The binder, an antibody Fv, covers a patch of strands and adjoining loops on the SANTA domain of human Mis18-binding protein 1. This surface mixes aromatic and aliphatic side chains with polar ones such as asparagine, serine and threonine.

Target sequence: VQLQEWMIKSINNNTAICVEGKLIDVTNIYWHSNVIIERIEHNKLRTISGNVYILKGMIDQISMKEAGYPNYLIRKFMFGFPENWKE

Starting design: VH: EVQLVESGAEVKKPGSSVKVSCKASGGTFSDYDISWVRQAPGQGLEWMGRITTLIGTTRYAQKFQGRVTITADESTSTAYMELSSLRSEDTAVYYCARLYSDVPTAYLDYWGQGTTVTVSS VL: QSALTQPASVSGSLGQSVTISCTGTSSDVVISKFVSWYQQHPGKAPNLMIYDTKRASGVSNRFSGSKSGNTASLTISGLQAEDEADYYCSSLASNSRTVFGGGTKLTVL

A model of the two together, with the target as the first chain:
Amino acid sequence: VQLQEWMIKSINNNTAICVEGKLIDVTNIYWHSNVIIERIEHNKLRTISGNVYILKGMIDQISMKEAGYPNYLIRKFMFGFPENWKE
Amino acid sequence: EVQLVESGAEVKKPGSSVKVSCKASGGTFSDYDISWVRQAPGQGLEWMGRITTLIGTTRYAQKFQGRVTITADESTSTAYMELSSLRSEDTAVYYCARLYSDVPTAYLDYWGQGTTVTVSS
Amino acid sequence: QSALTQPASVSGSLGQSVTISCTGTSSDVVISKFVSWYQQHPGKAPNLMIYDTKRASGVSNRFSGSKSGNTASLTISGLQAEDEADYYCSSLASNSRTVFGGGTKLTVL
Repeated sequence: VQLQEWMIKSINNNTAICVEGKLIDVTNIYWHSNVIIERIEHNKLRTISGNVYILKGMIDQISMKEAGYPNYLIRKFMFGFPENWKE
Repeated sequence: EVQLVESGAEVKKPGSSVKVSCKASGGTFSDYDISWVRQAPGQGLEWMGRITTLIGTTRYAQKFQGRVTITADESTSTAYMELSSLRSEDTAVYYCARLYSDVPTAYLDYWGQGTTVTVSS
Repeated sequence: QSALTQPASVSGSLGQSVTISCTGTSSDVVISKFVSWYQQHPGKAPNLMIYDTKRASGVSNRFSGSKSGNTASLTISGLQAEDEADYYCSSLASNSRTVFGGGTKLTVL
């Protein structure tokens, strides 16, 4: 699954993260992942269900700010998941 | 084996509300979205909305926006649909159905047995 | 009206083939990737038959799905009496909403 204009979402009382974004191959369809359990690469993630998500481009900073995420978190994930992505 | 079991039939008066439950068994509840689809007598299928059980977000068909509330309780593996300000045209069978949420899809692979809601004065 | 258009009814004789069409009437409907087909017998819940162009588990190979452009088709070959039912197509629309076609009543002659 490939997402552009993606953002992260904290879930389960900030104990887990999923990703949400716009599907690359279709018009105006947004999708969210299950819980992310593995960072394969900064832009390549595996969910608890075993599916792989590929993040295209930078994080959607506007959506992250509108959702109330702090700037340090937005910068930390600017180009994908850092190696210490678990918060 | 995956099962969706809905609550029993209801008879309601106009202006009241109804809340239908959908208990899921088999599989992991948070792996699926739960959709609600209704069918008036002799009519087609009408999608009402969906809840993403993992994060609690909802999407509603525009027709029902403001009258429908879809919720879920992961601890009991149960989704709920509440429709308010009932009218006679809300008389229908109300189905819950699941949709696998971790990949983009529109297909509803398991359906509840349906809950008949009758709105009469 | 529905953003997916189906014929109201189709008919065919035992052993023949019928095709039910489903056409997106809005650019918001992504029928090319997200189409699914459901069979519904009277008094029963719908049952998933086809997702995209693939058969759901346990569905007879007499049922096949195809798509071209903004039109999807369900073809039922070797018609049997139990195929008499209502058939619905469905797809994703913009804002990740689900839409259903109006349904097609299949009569087996």

Every structure and binding outcome here is a computed prediction, and none has been measured. Binder residues carry H: or L: for the heavy or light chain, while target residues have no prefix. Numbering is sequential along each chain.

## Candidate 1

Problem: H:Asp33 grazes His32, and H:Leu54 rests against Ile11 and Asn34. H:Asp102 hydrogen-bonds to Thr47, Asn51, Tyr53 and the Asn34 backbone. What follows from changing H:Asp33 to Asn, H:Leu54 to Thr and H:Asp102 to Ile?

Solution: The set is predicted to be harmful, so the starting design remains the current lead. No reliable pose emerges. Isoleucine cannot make aspartate's side-chain hydrogen bonds, a plausible cause, though the other replacements may contribute.

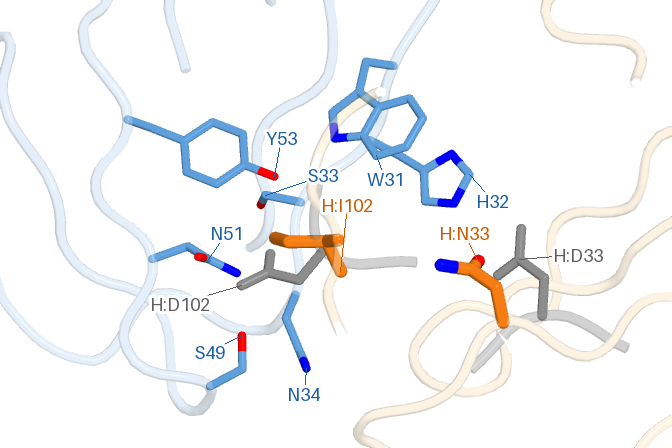
H:Asp102 to Ile and H:Asp33 to Asn, with old side chains gray, new ones orange, and target residues including His32, Asn34 and Tyr53 blue. Each close-up shows one of several predicted models, with close polar atoms joined by dashes; the text counts only contacts that most of the models share.

## Candidate 2

Problem: H:Thr52 lies against His32, and L:Val30 against Val26 and Ile29. What happens on changing H:Thr52 to Ser and L:Val30 to Ser?

Solution: Predicted to be helpful, both replacements enter the current lead. H:Ser52 keeps its contact with His32 and adds a hydrogen bond, while L:Ser30 only brushes its neighbours. Elsewhere, H:Leu54 reaches His32 and L:Asn95 gains a hydrogen bond to Asn28. The new bonds may outweigh the lost hydrophobic contact.

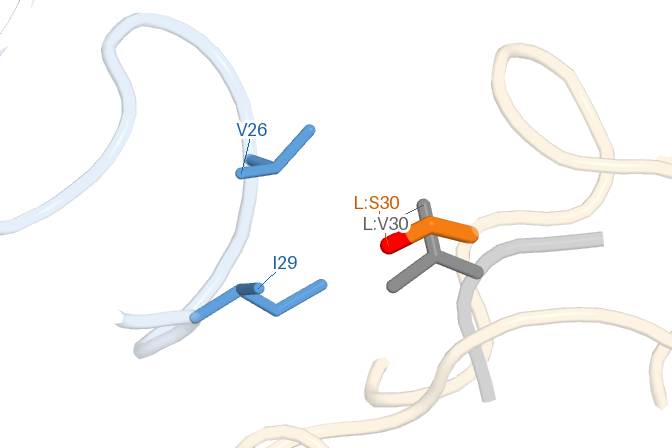
L:Val30 to Ser, beside Val26 and Ile29.

## Candidate 3

Problem: H:Asp102 holds its polar network around Thr47 and Tyr53, and H:Thr105 skims Trp31. How does the design fare with H:Asp102 to Asn and H:Thr105 to Arg?

Solution: This pair is predicted to be very harmful and is dropped. The binder cannot be placed with confidence. Asparagine removes the charge and swaps an acceptor for a donor, which could disrupt the network, but the bulky arginine could also be responsible.

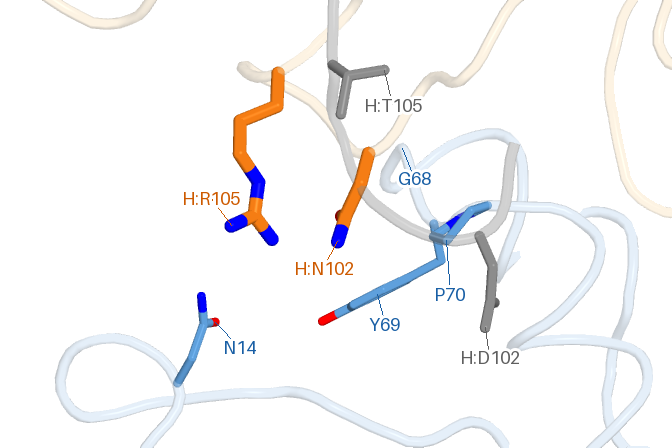
H:Asp102 to Asn and H:Thr105 to Arg, with the old binder laid onto the new pose near Asn14, Tyr69 and Pro70.

## Candidate 4

Problem: The backbone of H:Ser101 hydrogen-bonds to Trp31, while L:Arg97 has no consistent target partner. What is the effect of H:Ser101 to Asp with L:Arg97 to Tyr?

Solution: The effect is predicted to be harmful, and the current lead stands. H:Asp101 keeps the backbone bond and meets His32, L:Tyr97 makes no lasting contact, and H:Val103 loses Asn51. The contacts offer no clear explanation, although a second negative charge beside H:Asp102 might be unfavorable.

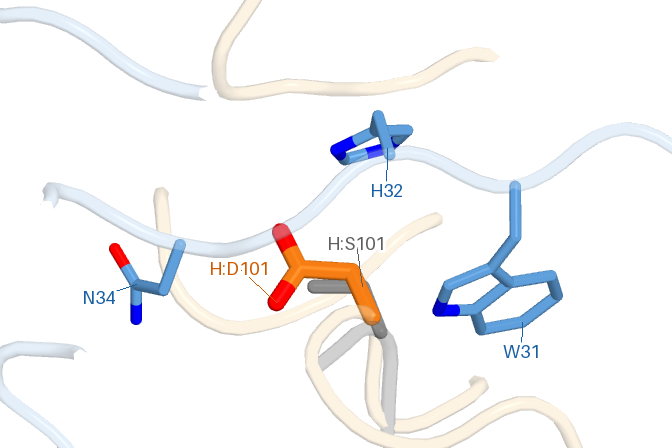
H:Ser101 to Asp, with Trp31, His32 and Asn34.

## Candidate 5

Problem: H:Ser101 still holds Trp31 through its backbone. What does H:Ser101 to Phe do alone?

Solution: It is predicted to be slightly harmful and is not kept. The backbone bond survives, and the residue now lies against Trp31 and His32. H:Arg59 gains a salt bridge to Glu20, but H:Leu54 loses His32 and H:Pro104 loses Leu23. Fitting the ring may cost a little more than it returns.

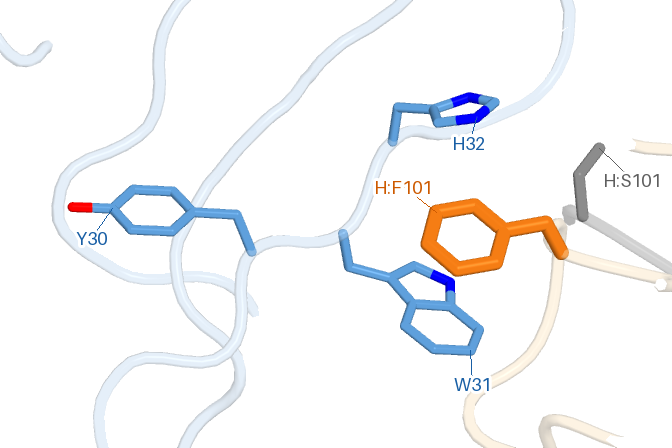
H:Ser101 to Phe, with Tyr30, Trp31 and His32.

## Candidate 6

Problem: H:Leu99 grazes Trp31, H:Ser101 bonds to it, H:Ala106 has no regular contact, and L:Asn95 bonds to Asn28 through backbone and side chain. What comes of H:Leu99 to His, H:Ser101 to Phe, H:Ala106 to Phe and L:Asn95 to Gly?

Solution: Together they are predicted to be helpful, and all four are carried forward. H:His99 settles against Trp31. H:Phe101 keeps its backbone bond and lies along His32, Ser33 and Asn34. H:Phe106 has no stable contact, and L:Gly95 retains only the backbone bond. New hydrogen bonds join H:Asp33 to His32 and the H:Val103 backbone to Trp31. Since H:Phe101 alone is slightly unfavorable, the gain probably depends on its companions.

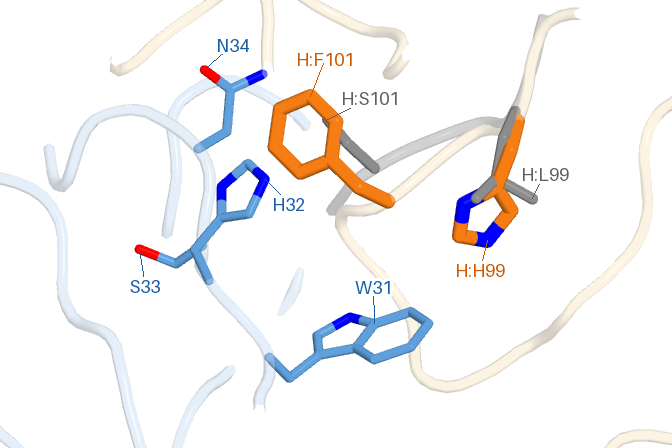
H:Ser101 to Phe and H:Leu99 to His, along Trp31, His32, Ser33 and Asn34.

## Candidate 7

Problem: L:Ser30 brushes Val26, Thr27 and Ile29, L:Lys33 leans on Val26, L:Ala93 grazes Ile29, and L:Gly95 bonds to the Asn28 backbone. What results from L:Ser30 to Thr, L:Lys33 to Phe, L:Ala93 to Leu and L:Gly95 to Thr?

Solution: The combination is predicted to be harmless but no improvement, so the current lead stays. L:Thr30 meets Ile29, L:Phe33 covers Asp25 and Val26, and L:Leu93 still only grazes Ile29. L:Thr95 loses the Asn28 bond, and H:Asp33 its bond to His32. Added packing and lost hydrogen bonds may roughly cancel.

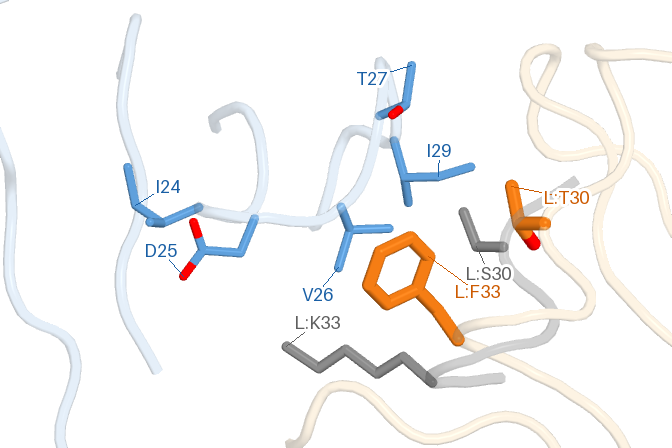
L:Lys33 to Phe and L:Ser30 to Thr, near Asp25, Val26 and Ile29.

## Candidate 8

Problem: H:Leu54 contacts Ile11 and Asn34, L:Phe34 sits against Leu23 and Trp31, and L:Gly95 bonds to Asn28. How do H:Leu54 to Gln, L:Phe34 to Leu and L:Gly95 to Thr fare?

Solution: They are predicted to be harmful and are set aside. H:Gln54 keeps Ile11 and hydrogen-bonds to Asn34, and L:Thr95 preserves the backbone bond this time. L:Leu34 shifts to Val26 and Ile29, L:Leu92 also leaves Trp31, and H:Ser52 loses its bond to His32. Thinner packing around Trp31 is one likely cost, though no replacement is isolated.

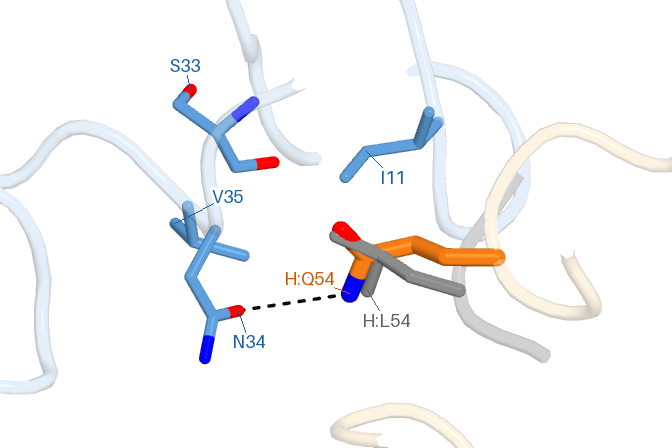
H:Leu54 to Gln, near Ile11, Ser33 and Asn34.

## Candidate 9

Problem: H:Val103 hydrogen-bonds to Trp31 through its backbone. What does H:Val103 to Ser do?

Solution: This replacement is predicted to be harmless, with no clear gain, and is not adopted. Serine makes the same bond, suggesting that the backbone matters more here than valine's branches. Elsewhere, L:Lys33 gains a salt bridge to Asp25 and H:Tyr100 loses its bond to Asn51.

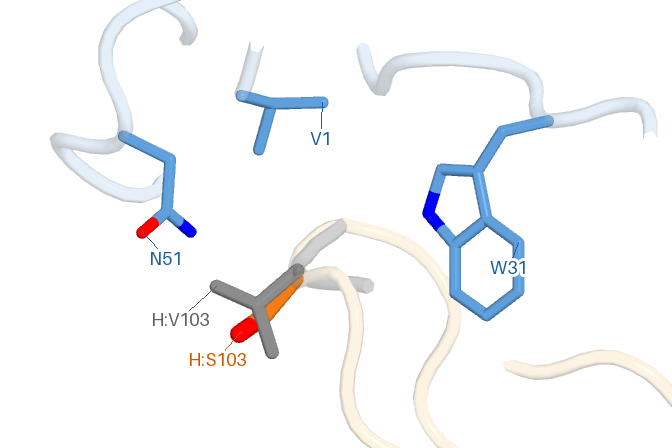
H:Val103 to Ser, with Val1, Trp31 and Asn51.

## Candidate 10

Problem: With that same backbone bond to Trp31 in place, what about H:Val103 to Pro?

Solution: Proline is predicted to be harmful, so valine stays. H:Pro103 loses the bond and only skims Val1, Asn51 and Tyr53, while H:Tyr100 loses hydrogen bonds to Ser49 and Asn51. Unlike valine and serine, proline has no backbone NH and restricts the loop's shape, which probably explains the difference.

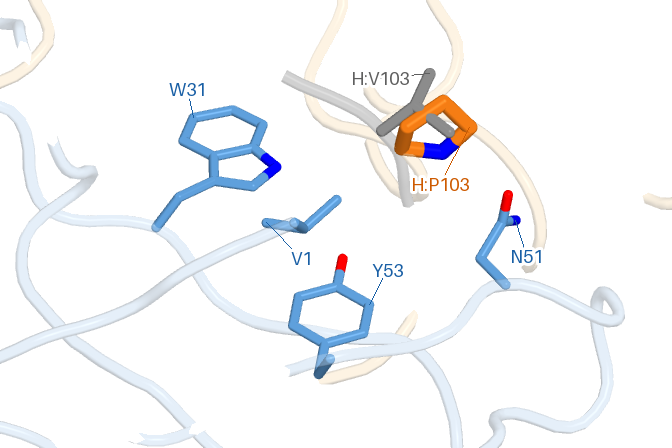
H:Val103 to Pro, with Val1, Trp31, Asn51 and Tyr53.

## Candidate 11

Problem: H:Thr53, in CDR-H2, makes no sustained contact with the target. What follows from H:Thr53 to Pro?

Solution: The replacement is predicted to be helpful and joins the current lead. H:Pro53 has no regular partner either. H:Asp102 gains a bond to Ser49 and L:Ser30 meets Val26, while bonds to Asn51 and Tyr53 are lost. Direct contacts do not explain the gain; proline may steady the loop that presents H:Ser52, H:Leu54 and H:Ile55.

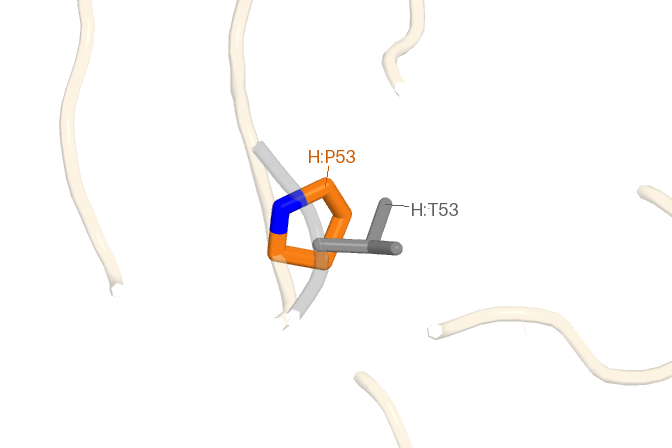
H:Thr53 to Pro, with no target residue close enough to draw.

## Candidate 12

Problem: H:Ile55 rests on Lys9 and His32, H:Thr105 grazes Trp31, and L:Ser30 touches Val26. What happens with H:Ile55 to Trp, H:Thr105 to Phe and L:Ser30 to Met?

Solution: Predicted to be very harmful, the set is discarded. There is no trustworthy pose from which to read contacts. All three side chains grow, so crowding is a possible cause.

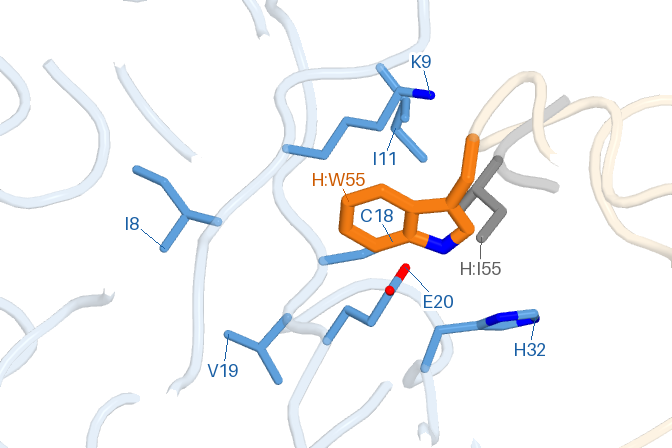
H:Ile55 to Trp, near Lys9, Ile11, Glu20 and His32.

## Candidate 13

Problem: H:Ile55 again contacts Lys9 and His32, H:Thr105 skims Trp31, and L:Lys33 lies on Val26. What is the result of H:Ile55 to Phe, H:Thr105 to Asn and L:Lys33 to Thr?

Solution: These too are predicted to be very harmful, leaving the current lead unchanged. No dependable pose is found. As in the previous candidate, an aromatic ring may fit poorly in place of H:Ile55, but both candidates also alter H:Thr105 and the light chain.

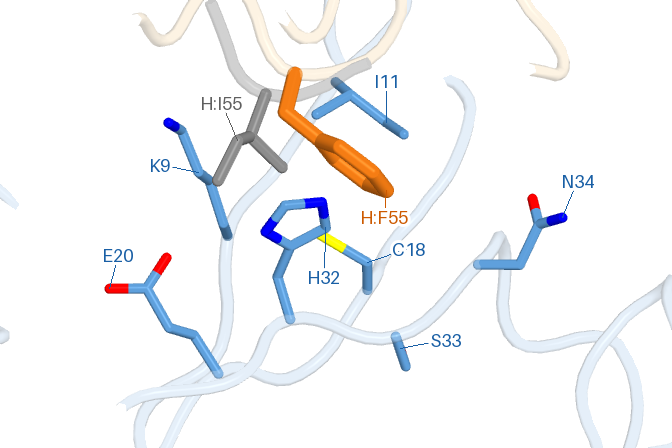
H:Ile55 to Phe, near Lys9, Ile11, Cys18 and His32.

## Candidate 14

Problem: H:Val103 bonds to Trp31, H:Thr105 brushes it, and L:Val35 has no consistent contact. What comes of H:Val103 to Ser, H:Thr105 to Asp and L:Val35 to Leu?

Solution: The trio is predicted to be helpful and is kept. Each new residue behaves much like its predecessor. H:Asp102 gains contact with Ser33 but loses hydrogen bonds to Asn34 and Asn51, so the contacts leave the gain unexplained. Serine alone is neutral in an earlier lead, which points to the other replacements or to the combination.

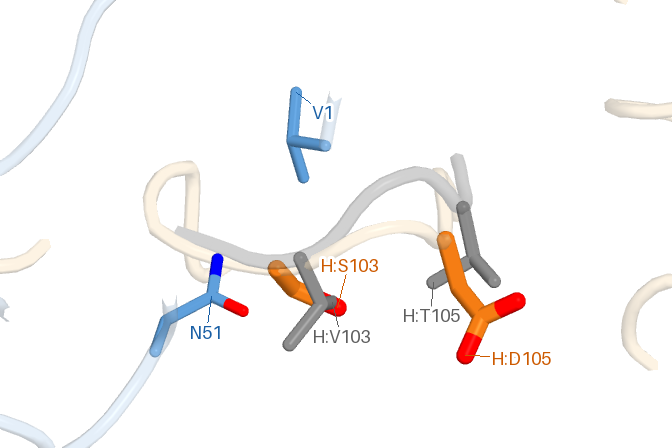
H:Val103 to Ser and H:Thr105 to Asp, with Val1 and Asn51.

## What the predictions favor

Candidate 14 is the best design overall. It is predicted to be far better than the start, with moderate confidence in its modelled interface.

Final design: VH: EVQLVESGAEVKKPGSSVKVSCKASGGTFSDYDISWVRQAPGQGLEWMGRISPLIGTTRYAQKFQGRVTITADESTSTAYMELSSLRSEDTAVYYCARHYFDSPDFYLDYWGQGTTVTVSS VL: QSALTQPASVSGSLGQSVTISCTGTSSDVSISKFLSWYQQHPGKAPNLMIYDTKRASGVSNRFSGSKSGNTASLTISGLQAEDEADYYCSSLASGSRTVFGGGTKLTVL

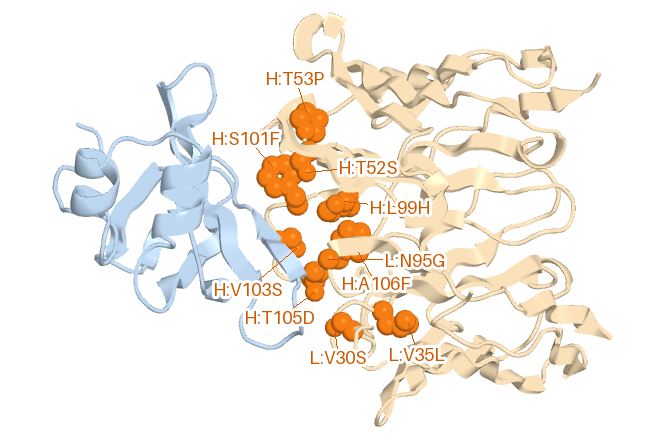
The final complex, with the target pale blue, the binder pale orange and side chains that differ from the start as orange spheres.

The predictions favor a binder that surrounds Trp31 and His32. Trp31 takes hydrophobic packing from H:Phe106, L:Phe34 and L:Leu92, plus backbone hydrogen bonds from H:Phe101 and H:Ser103. His32 takes hydrogen bonds from the short polar H:Asp33 and H:Ser52, and packing from H:Phe101. Nearby, aliphatic H:Leu54 and H:Ile55 cover Ile11 and Lys9.

At the polar patch of Thr47, Ser49 and Tyr53, the favored partner is the carboxylate of H:Asp102. Small residues in CDR-L3, L:Ser94, L:Gly95 and L:Ser96, bond to Asn28 and the Tyr30 backbone, and H:Pro53 appears to help indirectly.

The clearest thing to avoid is proline at H:103. Replacing H:Asp102, putting an aromatic ring at H:55, placing an acid at H:101 and shrinking L:Phe34 also look unfavorable in the predictions, although each is seen only alongside other replacements.